Designing an antibody against a Salmonella transmembrane regulator

A phenylalanine on a loop, next to a pair of lysines, was the landmark of this site on a transmembrane regulator from Salmonella enterica. The binder was an antibody Fv. All structures and binding outcomes here came from computation, and none was measured.

Target sequence: MTLSCAGESITISESERSLLIAFHEGLFKKDDLINYVWGRKGVVVSDASYYKLINQLRGSFDKIGLKGRLL

Starting antibody: VH: EVQLVESGGGVVQPGRSLRLSCAASGFNIEESLMHWVRQAPGKGPEWVAVIEPFIYLTHSADSVKGRFTISRDNSFNTLYLQMNSLGPEDTAVYYCARGKIIDSGDSVGPVLDFWGQGTLVTVSS VL: QSVLTQPPSVSGAPGQRVTISCTGSSSNIGGGSVVHWYQQLPGRAPKLLIFDNNKRASGVPDRFSGSKSGTSASLAITGLQTEDEAYYYCQSYDYSLRRKVFGGGTKVTVL

Predicted starting complex, target first:
Amino acid sequence: MTLSCAGESITISESERSLLIAFHEGLFKKDDLINYVWGRKGVVVSDASYYKLINQLRGSFDKIGLKGRLL
Amino acid sequence: EVQLVESGGGVVQPGRSLRLSCAASGFNIEESLMHWVRQAPGKGPEWVAVIEPFIYLTHSADSVKGRFTISRDNSFNTLYLQMNSLGPEDTAVYYCARGKIIDSGDSVGPVLDFWGQGTLVTVSS
Amino acid sequence: QSVLTQPPSVSGAPGQRVTISCTGSSSNIGGGSVVHWYQQLPGRAPKLLIFDNNKRASGVPDRFSGSKSGTSASLAITGLQTEDEAYYYCQSYDYSLRRKVFGGGTKVTVL
């Protein structure tokens, strides 16, 4: 999936896309988000993976000039 | 400067339809969580619908599901609410609102950081 | 019926402190959901006042403060001024209903 703004673009990871979809599904607790992105696929991760993913998605918006627009 | 200007409200009979518009300036609506929120006279706000940034995924409150449809037109930077089968319970001021998600560490929480002035919809016979 | 319960009104004289409660349940505030507060001046749109329980939005004076404990949240206004006369709404997220939920609003009257 590609995010584009003002001639800048970035391809986001499958995990970043899954996080956006999780927000749409109404999931906002950390443990629910971890389960949606990783757990339902049989992957066990630490809380560090969650914090890294949040920062990655924030960074993706920042890279196309949208710092603070979503997160 | 961010502006959100709603239009399309009015007085309609039960069972009829209306389409509300929200013209945005100062940002592109494709880039933000965009919402409709309504406020009935003398009552607190009620969330109605949201559309995701960049993804054409939408979510609506159970009270309007199947009757109301949120959409956006990125070319005109305009958010819409198509309202069908209106009843007296839909009488309210309708606001469009920009949202974001607040990172609180162990969770995230949606918030509405900018609201338009609203457009009044009155459903009466 | 609002999911979050607020008193309908509170009042105070200029310079006094008033508080507004916002009571939820285990499915929202008690489950860890953050609380936001909006101010709605007469005839105006709501505007964000306090977010993330206790953080002030840009331009909001420090006489406004928020807190959260258990299933409830509180907005405090110290040094009450006539321009503070408005409706105040709390908002959170309900994990069971999977939607944003609001209080019914509290009218602050400056005597």

Numbering runs sequentially along each chain, without an antibody scheme. Residues marked heavy or light belong to the antibody, and all others, including that landmark, Phe28, belong to the target.

1. The first variant changed light tyrosine 93 to tryptophan and light tyrosine 95 to threonine. Both tyrosines had rested against Phe28; the former also hydrogen-bonded to the Gly26 backbone, and the latter touched Lys29. In the prediction, the variant fell far behind the starting design. No reliable binding arrangement emerged, so neither change could be blamed alone.

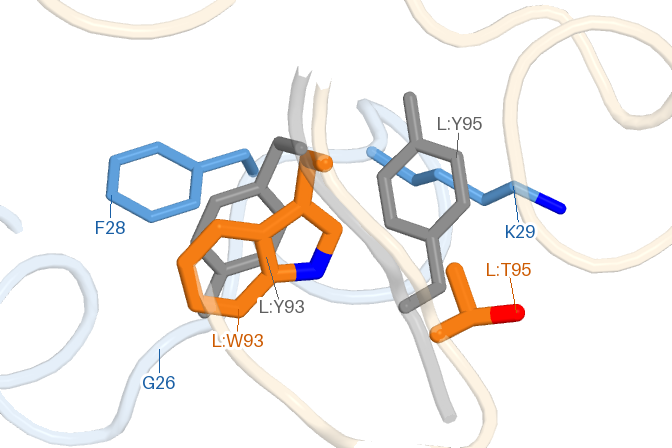
Light tyrosine 93 to tryptophan and light tyrosine 95 to threonine, overlaid on the earlier pose near Gly26, Phe28 and Lys29, with old side chains gray, new ones orange and target residues blue. Throughout, dashed lines are the polar contacts of just the one model drawn; the text counts only contacts that most of the models share.

2. This variant changed heavy phenylalanine 27 to leucine, heavy valine 108 to isoleucine and light tyrosine 93 to glutamate. The phenylalanine had grazed Arg69, the valine had contacted Phe23 and Phe28, and the tyrosine had met Gly26 and Phe28. Binding was expected to be much weaker than the running best's. The model found no convincing placement, though a charge beside Phe28 was one plausible cost.

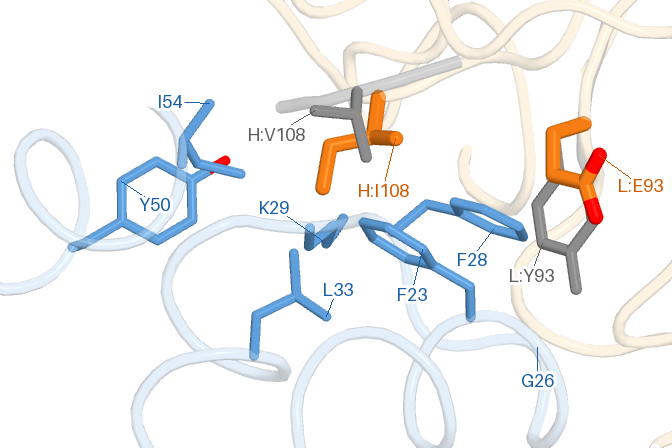
Heavy valine 108 to isoleucine and light tyrosine 93 to glutamate, overlaid on the earlier pose near Phe23, Gly26 and Phe28.

3. Heavy isoleucine 55 to arginine replaced a contact with Met1 and Leu20, while light tyrosine 93 to leucine and light tyrosine 95 to tryptophan replaced the rings beside Phe28. The variant was predicted to lose much of its affinity. Its position was again uncertain, and either patch might have suffered.

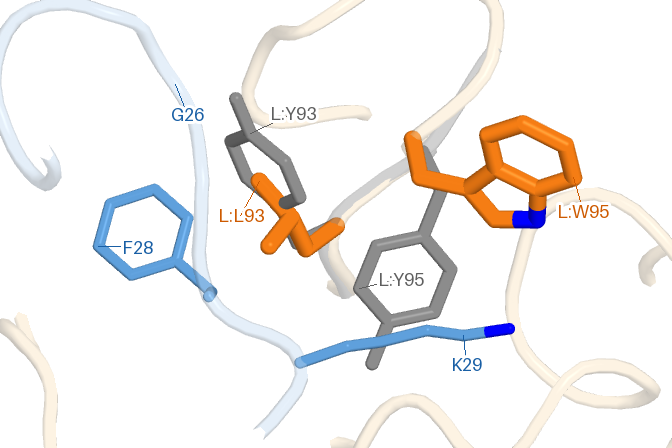
Light tyrosine 93 to leucine and light tyrosine 95 to tryptophan, overlaid on the earlier pose beside Gly26, Phe28 and Lys29.

4. Heavy glutamate 52 to tyrosine altered a residue that lay against His24 and hydrogen-bonded to its backbone. The modelled variant roughly matched the running best and was not kept. The tyrosine touched both Phe23 and His24 and bonded to their backbones, but the extra contact brought no evident benefit.

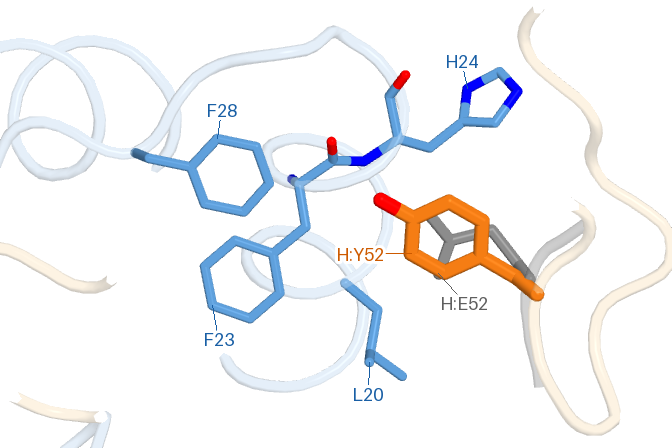
Heavy glutamate 52 to tyrosine, with Leu20, Phe23, His24 and Phe28.

5. Next came heavy asparagine 28 to glycine, heavy proline 53 to asparagine and light tyrosine 95 to arginine. The asparagine had no consistent contact, the proline brushed Leu70, and the tyrosine lay against Phe28 and Lys29. Expected binding was weaker than the running best's. No dependable pose resulted; arginine near Lys29 or a loosened heavy-chain loop might have contributed.

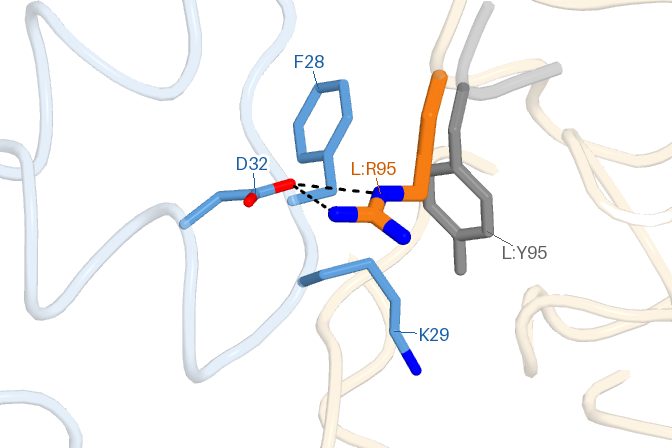
Light tyrosine 95 to arginine, with Phe28, Lys29 and Asp32.

6. Heavy glutamate 31 to glycine removed a side chain that touched Cys5 and Leu66 and formed a salt bridge with Arg69. The variant was predicted to gain affinity and became the running best. The glycine only skimmed the target, but heavy Asn28 now reached Cys5 and heavy Pro53 reached Phe61. Letting these neighbours settle in was apparently worth more than the salt bridge.

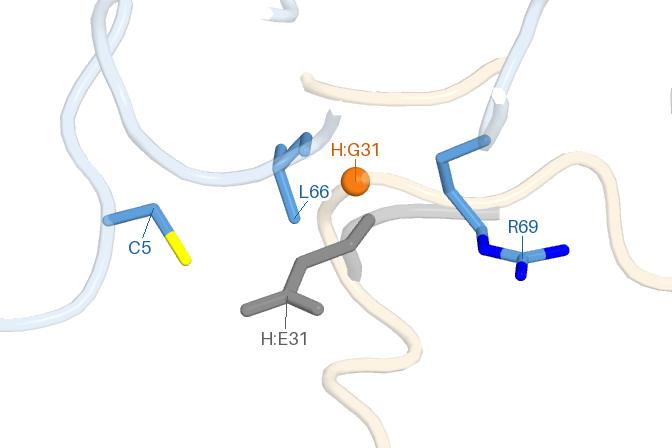
Heavy glutamate 31 to glycine, with Cys5, Leu66 and Arg69.

7. Heavy valine 108 to isoleucine enlarged a residue that contacted Phe23 and Phe28 and shared a backbone hydrogen bond with Phe28. The prediction put it level with the running best, which stayed. Isoleucine touched both rings, but that bond disappeared, as did one between heavy Asp106 and Lys30, perhaps offsetting the added nonpolar bulk.

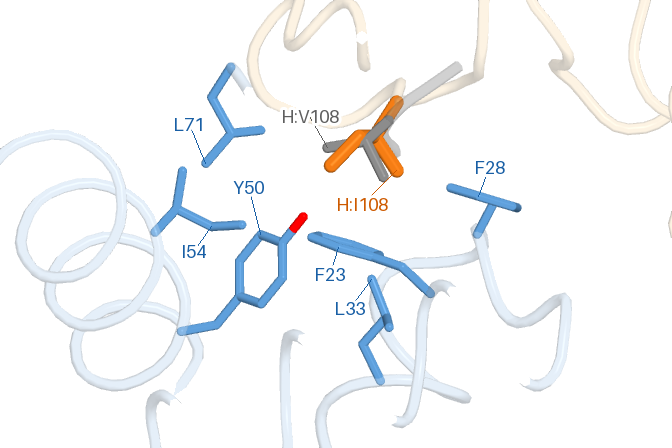
Heavy valine 108 to isoleucine, among Phe23, Phe28, Leu33 and Ile54.

8. This variant paired heavy isoleucine 101 to leucine with light serine 33 to asparagine. The isoleucine had sat among Phe23, Phe28, Leu70 and Leu71, while the serine had no regular partner. Binding was expected to be stronger, and both changes were carried forward. Leucine kept the same contacts and the asparagine grazed Lys29. Light Tyr95 gained hydrogen bonds to the Phe28 and Lys29 backbones, while light Tyr93 lost its bond to Gly26. The loop may have fitted better, through either change.

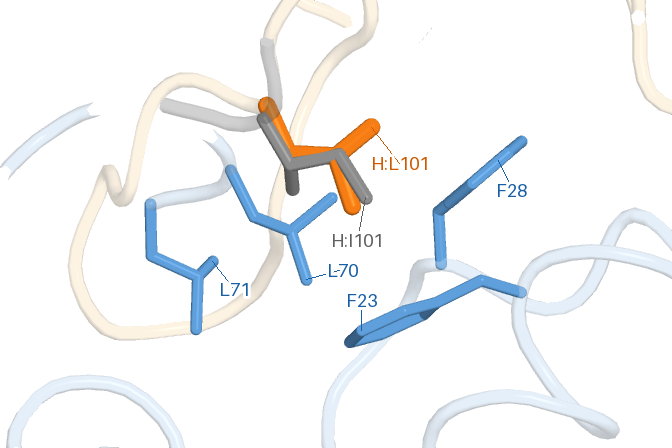
Heavy isoleucine 101 to leucine, with Phe23, Phe28, Leu70 and Leu71.

9. Heavy proline 53 to alanine came with heavy glycine 99 to arginine and heavy glycine 105 to serine. The proline had rested on Phe61, the first glycine had brushed Arg69, and the second had skimmed Lys30, Tyr50 and Tyr51. Predicted affinity dropped sharply, and no trustworthy pose remained. Glycine and proline shape loops, so replacing them may have distorted the binding surface.

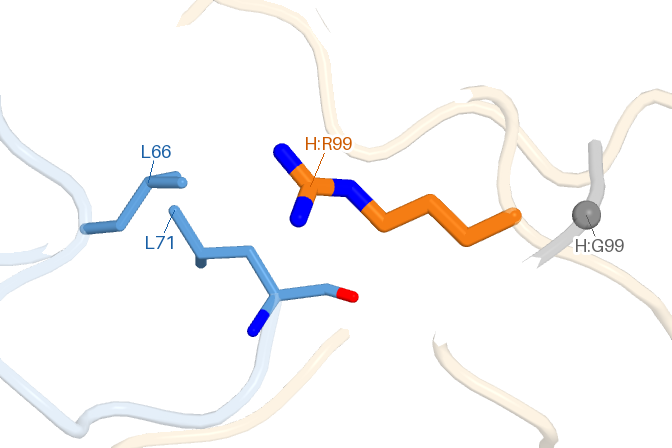
Heavy glycine 99 to arginine, with Leu66 and Leu71.

10. Heavy valine 108 to isoleucine returned on the updated antibody, where the valine still met Phe23 and Phe28. It was predicted to outperform the running best and was kept. This time the backbone bond to Phe28 survived, although the Phe23 contact went. Heavy Thr58 bonded to His24 and light Tyr93 to Gly26, while several other contacts lapsed. The contrast with variant 7 suggested that the change's value depended on its surroundings.

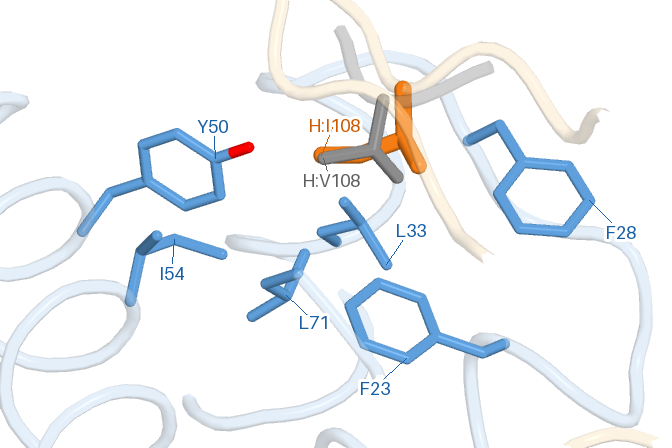
Heavy valine 108 to isoleucine, with Phe23, Phe28, Tyr50 and Leu71.

11. The changes were heavy serine 32 to glycine, heavy isoleucine 108 to phenylalanine and light arginine 98 to lysine. The old residues had touched Arg69, Phe28 and the Glu25 backbone, respectively. Expected binding was stronger, and all three were carried forward. The phenylalanine kept the backbone bond and reached Phe23, Phe28, Leu33, Ile54 and Leu71, while the glycine and lysine made little contact. Heavy Glu30 engaged Cys5 and Ala6 as other contacts shifted. Filling a hydrophobic pocket was a likely explanation, though no variant isolated it.

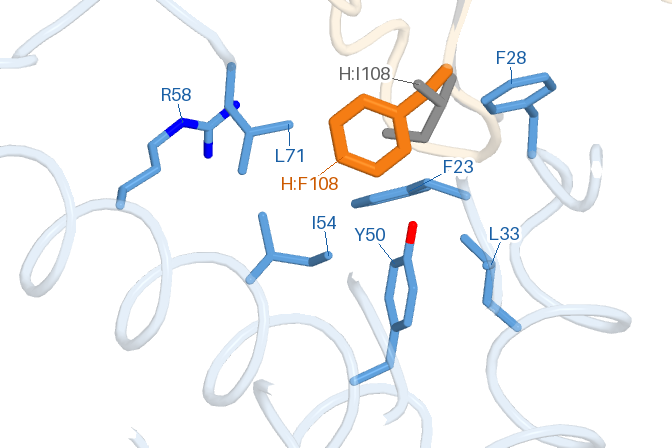
Heavy isoleucine 108 to phenylalanine, among Phe23, Phe28, Leu33, Ile54 and Leu71.

12. Light tyrosine 93 to valine shrank a side chain lying against Phe28. The variant was predicted to lose affinity. Valine still touched Phe28, but heavy Glu30 lost hold of Cys5 and Ala6. The tyrosine may have helped set the angle of the whole antibody, fitting the poor showing of every variant that replaced it.

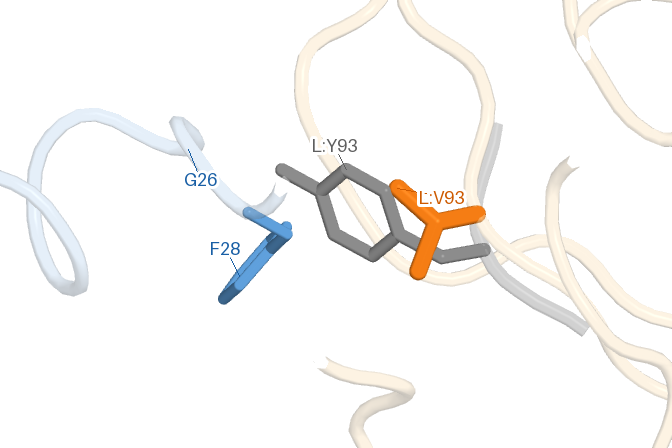
Light tyrosine 93 to valine, beside Gly26 and Phe28.

13. This variant combined heavy phenylalanine 27 to leucine, heavy arginine 98 to tryptophan and heavy leucine 101 to isoleucine. The first two residues had lain by Arg69, the arginine bringing a like charge, and the leucine had met Phe23, Phe28, Leu70 and Leu71. The model placed it far below the running best. The replacements reached the same partners and the like charge was gone, though heavy Phe54 lost Leu70. These contacts did not explain so large a fall.

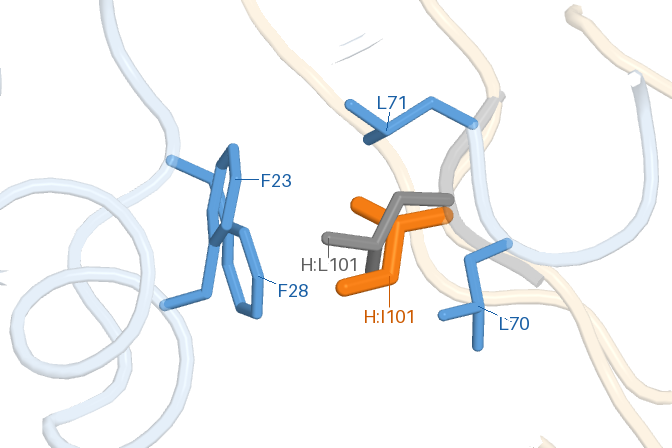
Heavy leucine 101 to isoleucine, with Phe23, Phe28, Leu70 and Leu71.

14. Heavy serine 107 to tryptophan replaced a small residue touching Lys29. Binding was expected to be far weaker than the running best's. The tryptophan lay against Phe28 instead, and heavy Glu52 lost its hydrogen bond to His24. The large ring probably crowded this loop and shifted the antibody.

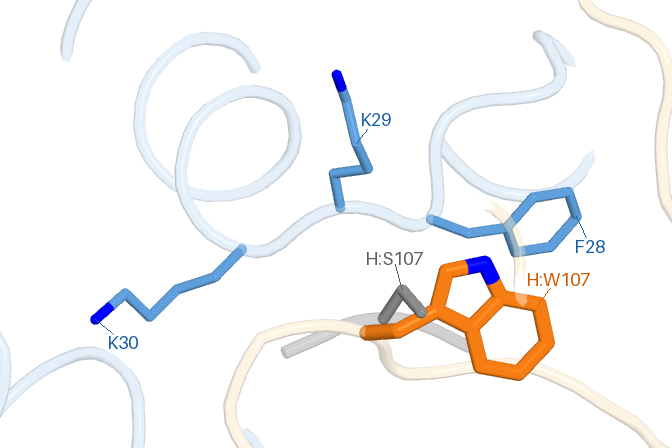
Heavy serine 107 to tryptophan, with Phe28, Lys29 and Lys30.

15. Heavy leucine 101 to tyrosine altered the residue that contacted Phe23, Phe28 and Leu71 and shared a backbone bond with Leu70. The variant was predicted to keep about the same affinity and was not adopted. Tyrosine preserved those contacts, while heavy Phe54 lost Leu70. There seemed to be room for a ring, but no reward.

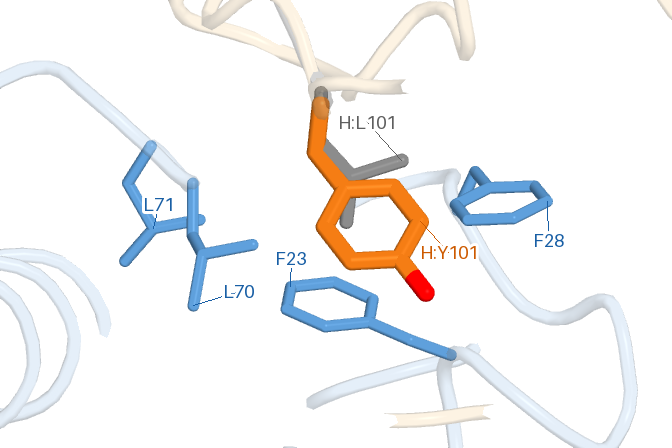
Heavy leucine 101 to tyrosine, with Phe23, Phe28, Leu70 and Leu71.

Variant 11 was the overall best, with a confidently modelled interface and far stronger predicted binding than the start. It carried heavy Gly31, Gly32, Leu101 and Phe108, with light Asn33 and Lys98.

Final antibody: VH: EVQLVESGGGVVQPGRSLRLSCAASGFNIEGGLMHWVRQAPGKGPEWVAVIEPFIYLTHSADSVKGRFTISRDNSFNTLYLQMNSLGPEDTAVYYCARGKLIDSGDSFGPVLDFWGQGTLVTVSS VL: QSVLTQPPSVSGAPGQRVTISCTGSSSNIGGGNVVHWYQQLPGRAPKLLIFDNNKRASGVPDRFSGSKSGTSASLAITGLQTEDEAYYYCQSYDYSLKRKVFGGGTKVTVL

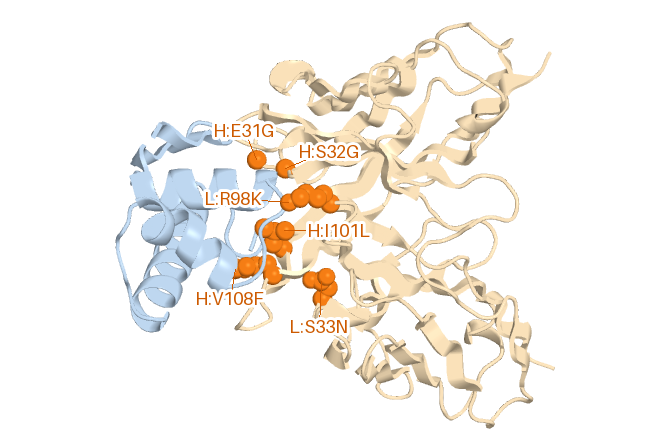
The final complex, with the target pale blue, the antibody pale orange and side chains that differ from the start as orange spheres.

The predictions favored a hydrophobic centre around Phe23 and Phe28, with an aromatic ring at heavy 108, leucine or tyrosine at heavy 101, and backbone hydrogen bonds from those positions to Phe28 and Leu70. Tyrosines at light 93 and 95 completed the cover of the Phe28 loop. In the best design, heavy Phe54 and Ile55 covered the nonpolar patch around Leu3, Leu20 and Phe61, while heavy Glu52 bonded to His24 and heavy Asp103 paired with Arg58. Small residues were favored at heavy 31, even at the cost of a salt bridge, and at heavy 107.

The clearest things to avoid, by these predictions, were a bulky ring at heavy 107 and shrinking light Tyr93. Replacing light Tyr95, heavy Phe27, heavy Pro53 or the glycines at heavy 99 and 105 also looked risky, though those changes were only tried alongside others.